Our starting design is a 64-residue minibinder that lies against helices and loops of a hexosyltransferase from Endopterygota.

Target sequence: VALAFVLGAPPASLRPAIDAEDSLYGDLIVGRSIDSYSNLTLKTLSMLEWADTYCPRAPRLLKTDDDMFINVPRLLKFATAPNRVNATKTIWGKVVKKSLPKRTTKSKYYVSPLQFPGKVFPDFATGPAYLVSGDAVRLLLGAAGGERYLRLEDVFVTGVLAARLKISRVHSAEFYNRKVAPHPCAVQRGIAIHMVRYHEQFDLWRKLLDGKTKCAS

Starting design: SQRIRTFRYTSPDGKVSRLVPVLFEDDDVIESVSFTKDDDGNPIAVIEYRDKNGKPRKKIVPLN

In silico complex, binder last:
Amino acid sequence: VALAFVLGAPPASLRPAIDAEDSLYGDLIVGRSIDSYSNLTLKTLSMLEWADTYCPRAPRLLKTDDDMFINVPRLLKFATAPNRVNATKTIWGKVVKKSLPKRTTKSKYYVSPLQFPGKVFPDFATGPAYLVSGDAVRLLLGAAGGERYLRLEDVFVTGVLAARLKISRVHSAEFYNRKVAPHPCAVQRGIAIHMVRYHEQFDLWRKLLDGKTKCAS
Amino acid sequence: SQRIRTFRYTSPDGKVSRLVPVLFEDDDVIESVSFTKDDDGNPIAVIEYRDKNGKPRKKIVPLN
Repeated sequence: VALAFVLGAPPASLRPAIDAEDSLYGDLIVGRSIDSYSNLTLKTLSMLEWADTYCPRAPRLLKTDDDMFINVPRLLKFATAPNRVNATKTIWGKVVKKSLPKRTTKSKYYVSPLQFPGKVFPDFATGPAYLVSGDAVRLLLGAAGGERYLRLEDVFVTGVLAARLKISRVHSAEFYNRKVAPHPCAVQRGIAIHMVRYHEQFDLWRKLLDGKTKCAS
Repeated sequence: SQRIRTFRYTSPDGKVSRLVPVLFEDDDVIESVSFTKDDDGNPIAVIEYRDKNGKPRKKIVPLN
């Protein structure tokens, strides 16, 4: 069983190992974003298309930003837990409810009424990272065609499209989707940690794997 | 208002198949989609369309 990651820029050495399904952890396939897309919404759709093309049988797909630390052993345990292993039409992540569009053009997160005429966003999983059931990937791609463009990728994919398709959005506390201290004990129980610099990611990963750091459980 | 249009690219040998998302205005009319290579040999899609005023336009979309 393969768990596909969709990352911004996978190492070039992983390209020949795509068919092996096991380039890093035996059960992982790592995809890459297309660098020509500066538009996050189109970039995510292209990543979903890549996964549908090359990993159509992957039971789970993780979407993540480039600056995320991902606790892979925890993610695998999360995805294979008895209450989740057979789930379909589901997105897990940090779910935001009753969020309002920002209507001032001075906001980084401005959304015009032409892009979203409603007053309240549907529930959505925030865009730093979220996990998608494999059956939902093709459904989301199929629904994107002909849709009104929305510049907020996570609201579009996990909100607008997912709500229309009746794909569940399930809040999961393991998706921190924010910066925490770059220490193994601060990240031990999380799956996705935002704004972790590359050298911090490597050090954190090494400390998690070597088993030397002892934390309260 | 802009909308997402998706196009299926299949390589001549049938081994590569991709769904390519592209932004268009609501009133844009797609006239043709062709798949070719740029001067450096990189695969591209060339989309010819007419805008709301009927003026012919072209979009070039990288496929890599």

On the binder's first strand, Gln2 makes a backbone hydrogen bond with target Tyr149, while Ile4 pairs with the backbone of target Gly146 and Glu147 and rests against Leu42, Leu45 and Phe156. The second strand runs from target Thr53 and Glu49 toward Leu42 and Tyr149. All structures and shifts in binding here are computed predictions, not laboratory observations.

What happens if the binder takes the changes I4V and L23E?

Prediction: The mutant ranks worse, and the model cannot place it reliably. Binder Ile4 and Leu23 both touch target Leu42 in the starting design, so shortening one and charging the other may weaken a hydrophobic patch.

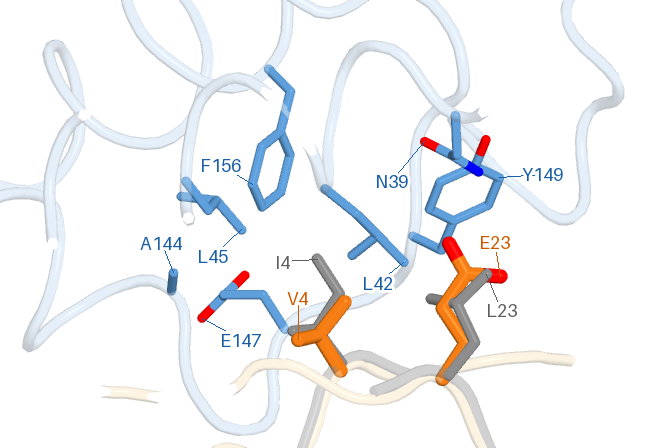
I4V and L23E overlaid on the earlier pose, with old side chains gray, new ones orange and target residues, including Leu42 and Phe156, blue. In every panel, a dashed line is a polar contact in that particular model; a bond that most other predictions lack is treated as absent in the text.

How does S1Y, at the binder's tip, fare?

Prediction: It is predicted to be harmless. A hydrogen bond to target Arg148 gives way to packing against Leu114 and Arg148, apparently an even trade. The starting design remains the parent sequence.

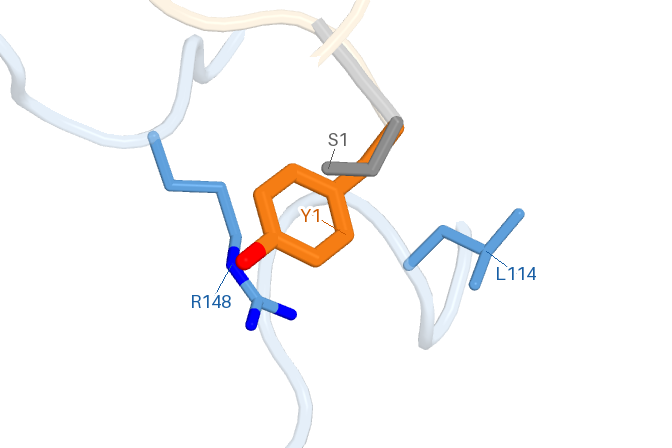
S1Y beside target Leu114 and Arg148.

What about Q2E with L23I?

Prediction: Predicted affinity is about the same, and neither change is kept. Binder Glu2 retains the backbone bond to target Tyr149 and adds packing there, while Ile23 meets target Leu42 and Tyr149 just as leucine does.

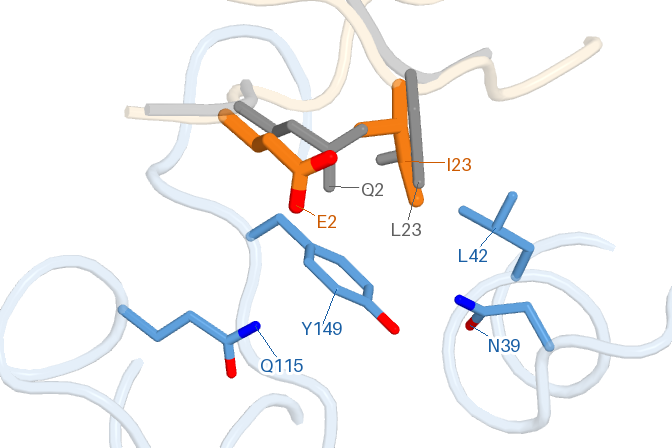
Q2E and L23I near target Leu42 and Tyr149.

Suppose the second strand takes V20I and L23V?

Prediction: This mutant ranks better and becomes the parent sequence. Binder position 20 still only grazes target Tyr37, and Val23 keeps leucine's partners. Binder Arg18 gains contact with target Thr53, but nothing clearly explains the improvement.

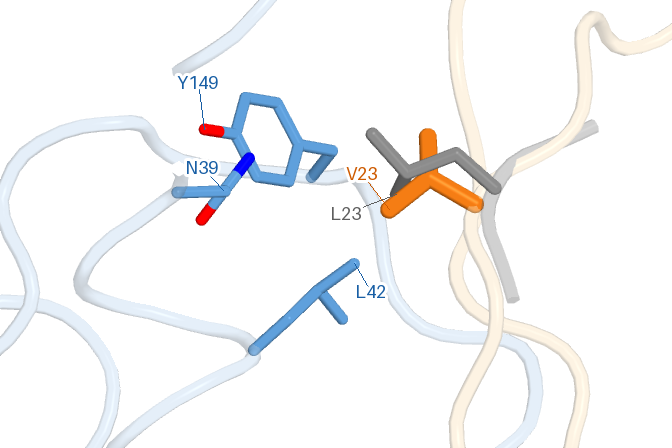
L23V beside target Leu42 and Tyr149.

What if two arginines are replaced, through R3D and R18H?

Prediction: Predicted affinity is far lower, with no dependable pose. In the parent sequence, Arg3 lies against target Glu147 and Arg18 forms a salt bridge with target Glu49. Both replacements probably suit these acidic neighbours less well.

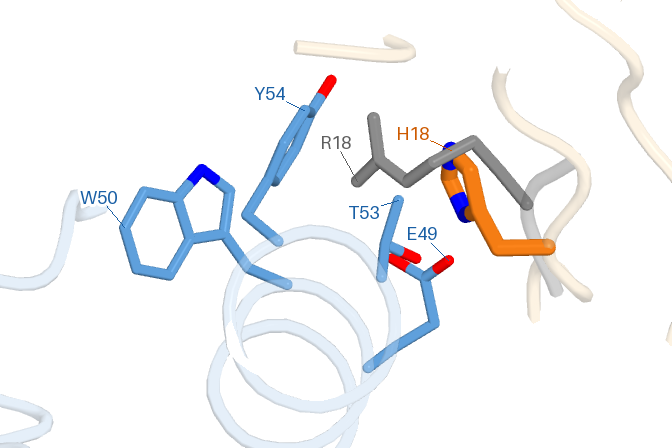
R18H overlaid on the earlier pose, near target Glu49, Thr53 and Tyr54.

How do I4L and P21A compare with the parent sequence?

Prediction: They rank worse, and the binder's placement is uncertain. Its Ile4 and Pro21 both lean on target Leu45, so altered branching and the loss of the proline ring may spoil that fit.

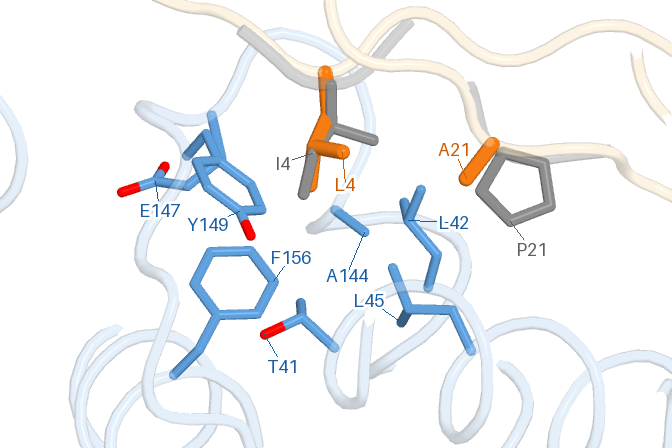
I4L and P21A near target Leu45 and Phe156.

And the neighbouring changes R18V and L19N?

Prediction: They are predicted to be very harmful, and no convincing pose emerges. Valine cannot reproduce the salt bridge to target Glu49, a plausible cause. Binder Leu19 also bonds to that glutamate through its backbone, and its replacement may contribute.

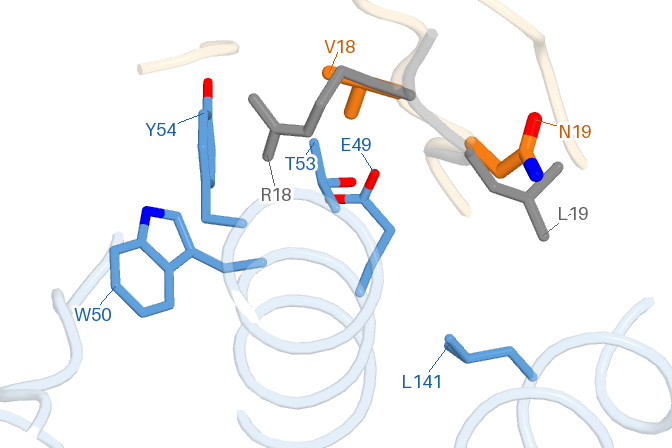
R18V and L19N overlaid on the earlier pose, near target Glu49 and Leu141.

What does I4T do alone?

Prediction: It ranks far worse, without a trustworthy pose. In the parent sequence, Ile4 nestles among target Leu45, Tyr149 and Phe156. Threonine is likewise branched, but its smaller size and hydroxyl group presumably suit these greasy surroundings poorly.

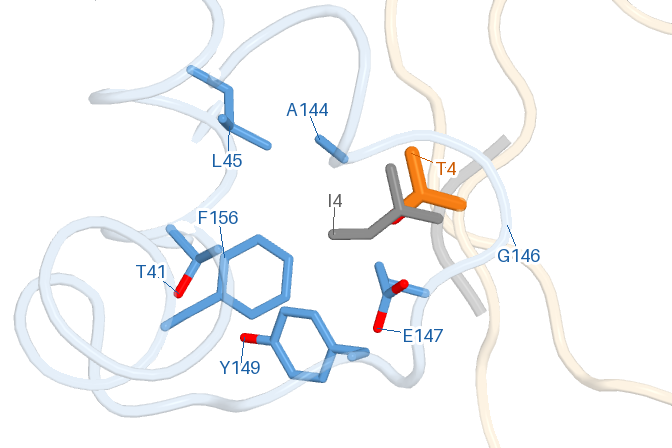
I4T overlaid on the earlier pose, among target Leu45, Tyr149 and Phe156.

Where do Q2F and P21L lead?

Prediction: They are expected to diminish binding sharply. The original residues touch target Tyr149 and Leu45, respectively. The bulkier replacements may fit badly, but with the pose unresolved we cannot blame either one.

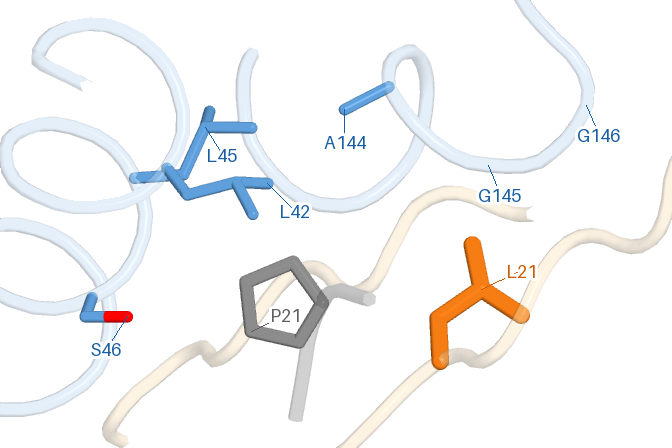
P21L overlaid on the earlier pose, near target Leu42 and Leu45.

What if R18H is paired with P21S?

Prediction: Predicted affinity is lower, and the pose is again doubtful. Histidine is shorter than arginine and mostly neutral, so it probably forfeits the salt bridge to target Glu49. Serine also offers target Leu45 less nonpolar surface than proline.

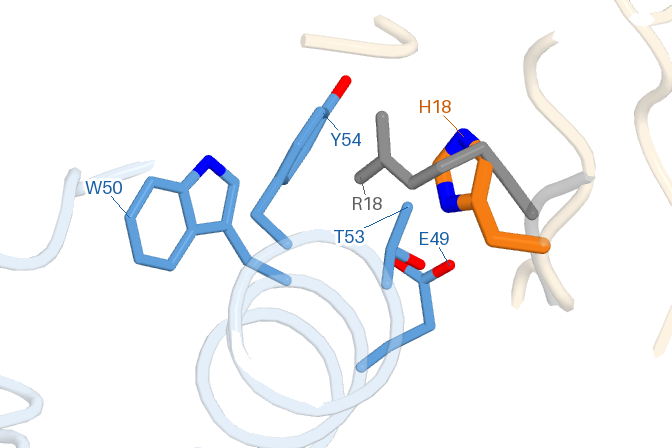
R18H overlaid on the earlier pose, beside target Glu49 and Thr53.

What would you expect from Q2M with V23A?

Prediction: The pair is predicted to be helpful, and both changes enter the parent sequence. Binder Met2 preserves the backbone bond and packing with target Tyr149, while Ala23 keeps Tyr149 but lets go of target Leu42. Binder Arg18 now reaches target Tyr54, which may help, though neither change can be credited separately.

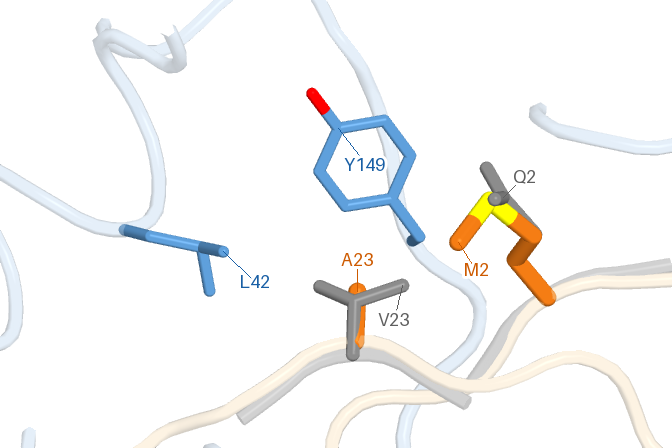
Q2M and V23A beside target Leu42 and Tyr149.

How about R3L with L19Q?

Prediction: This mutant ranks far worse. Binder Arg3 hydrogen-bonds to the backbone of target Gly146 and lies along Glu147 and Arg148, whereas leucine hardly reaches them. Binder Gln19 keeps the backbone bond to target Glu49 but loses the packing. New contacts with target Leu42 and Ile34 apparently cannot compensate.

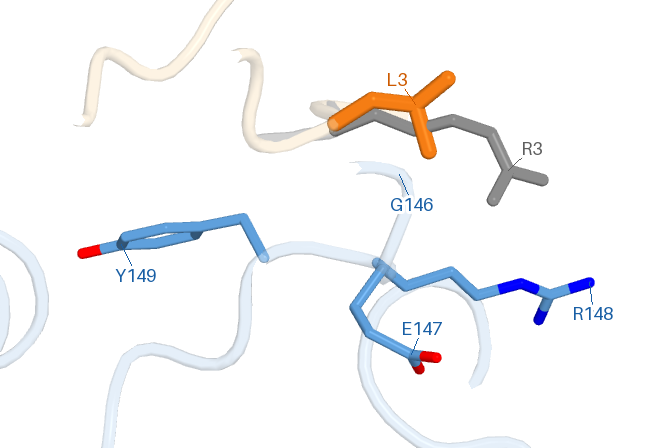
R3L near target Gly146, Glu147 and Arg148.

What follows from R18M by itself?

Prediction: Predicted affinity falls steeply. Methionine still touches target Glu49, but the salt bridge and this position's contacts with target Thr53 and Tyr54 disappear, although binder Val16 picks up Tyr54. A flexible chain seems insufficient without arginine's charge and reach.

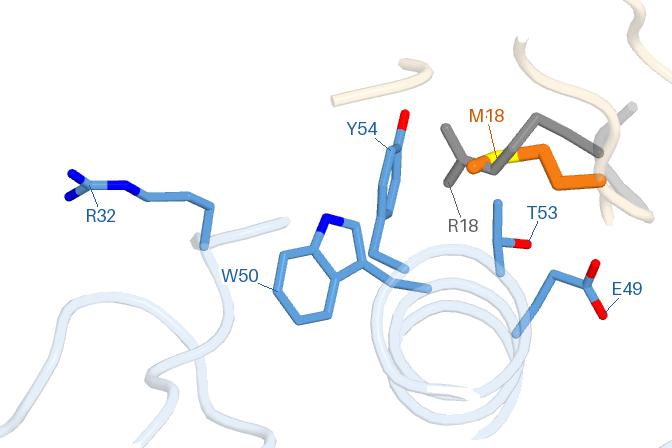
R18M near target Glu49, Thr53 and Tyr54.

And P21F, in the second strand?

Prediction: It is predicted to boost binding greatly, and it joins the parent sequence. Proline touches target Leu45 and makes a backbone hydrogen bond to Tyr37. Phenylalanine gives up that bond but spans target Leu45, Glu49, Leu141 and Ala144. Its ring likely fills a largely hydrophobic hollow, outweighing binder Ile4's lost contact with target Leu45.

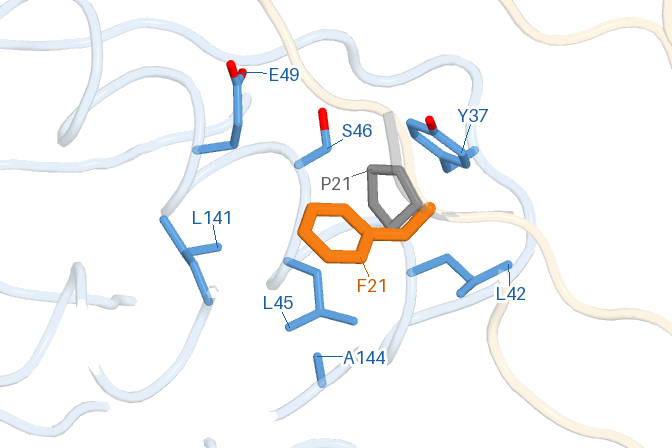
P21F among target Leu45, Glu49, Leu141 and Ala144.

What do the aromatic changes R18Y and V61F bring?

Prediction: Together they are predicted to be very harmful. Binder Phe61 meets target Tyr37 as valine does. Binder Tyr18 stays against target Glu49 and Thr53, but lacks arginine's salt bridge and its packing and hydrogen bond with Tyr54. Those losses are the likelier cause.

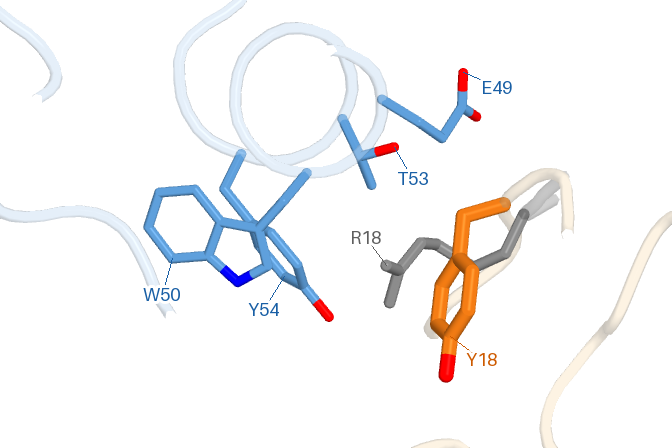
R18Y beside target Glu49, Thr53 and Tyr54.

How does F21I fare?

Prediction: It ranks worse. Isoleucine restores the backbone bond to target Tyr37 and keeps Leu45, but misses Glu49, Leu141 and Ala144. Binder Ile4 and Val16 also lose contacts. Position 21 appears to need reach as well as hydrophobicity.

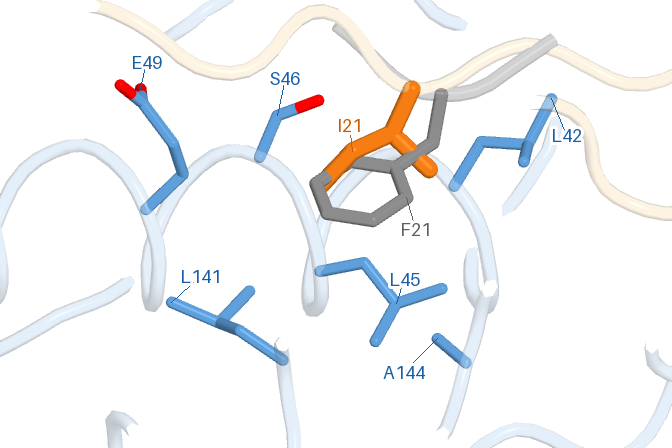
F21I near target Leu45, Leu141 and Ala144.

What if the first strand gains positive charge through M2R and T6K?

Prediction: Predicted affinity is much lower. Binder Arg2 keeps the backbone bond to target Tyr149 and adds packing, while Lys6, like threonine, only skims the surface around target Gly145. These contacts do not explain the drop. Elsewhere, binder Val16 loses target Thr53 and Tyr54, and binder Phe21 loses target Glu49, suggesting a shifted fit.

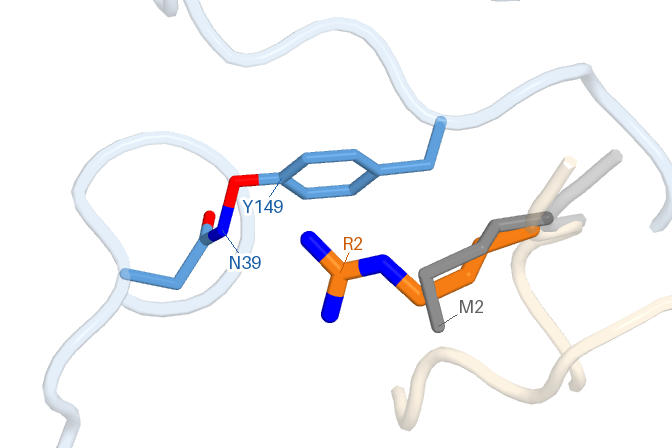
M2R beside target Asn39 and Tyr149.

The best design overall carries Q2M, V20I, P21F and L23A relative to the start. It ranks far better than the starting design, and its interface is modelled with confidence.

Final design: SMRIRTFRYTSPDGKVSRLIFVAFEDDDVIESVSFTKDDDGNPIAVIEYRDKNGKPRKKIVPLN

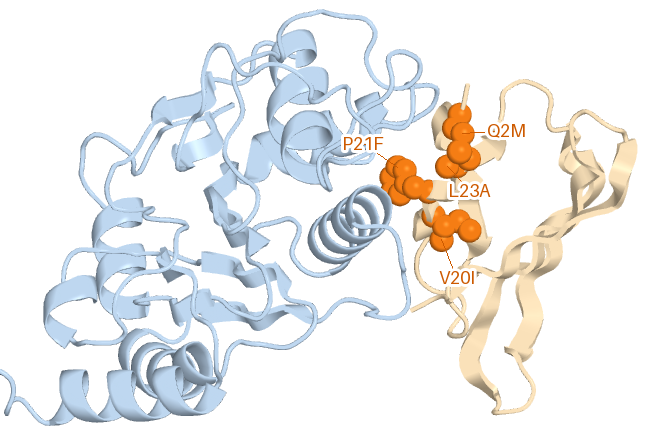
The final complex, with the target pale blue, the binder pale orange and side chains that differ from the start as orange spheres.

So what does this target want? On the binder's first strand, the predictions favor backbone pairing with the target loop from Gly146 to Tyr149, with Arg3 lying along that loop and a hydrophobic Ile4 against target Tyr149 and Phe156. On the second strand, they favor a long, positive Arg18 for target Glu49, Thr53 and Tyr54, and an aromatic Phe21 reaching target Leu45, Leu141 and Ala144. Between them, binder Leu19 supplies packing and a backbone bond to target Glu49. Binder positions 2 and 23 are more forgiving, with methionine and alanine the preferred pair among those tried.

The predictions argue most directly against a small polar residue at binder position 4, losing arginine at 18, and shrinking the ring at 21. They also caution against replacing binder Arg3 or Leu19 and against positive charges at 2 and 6, although that evidence comes only from paired changes.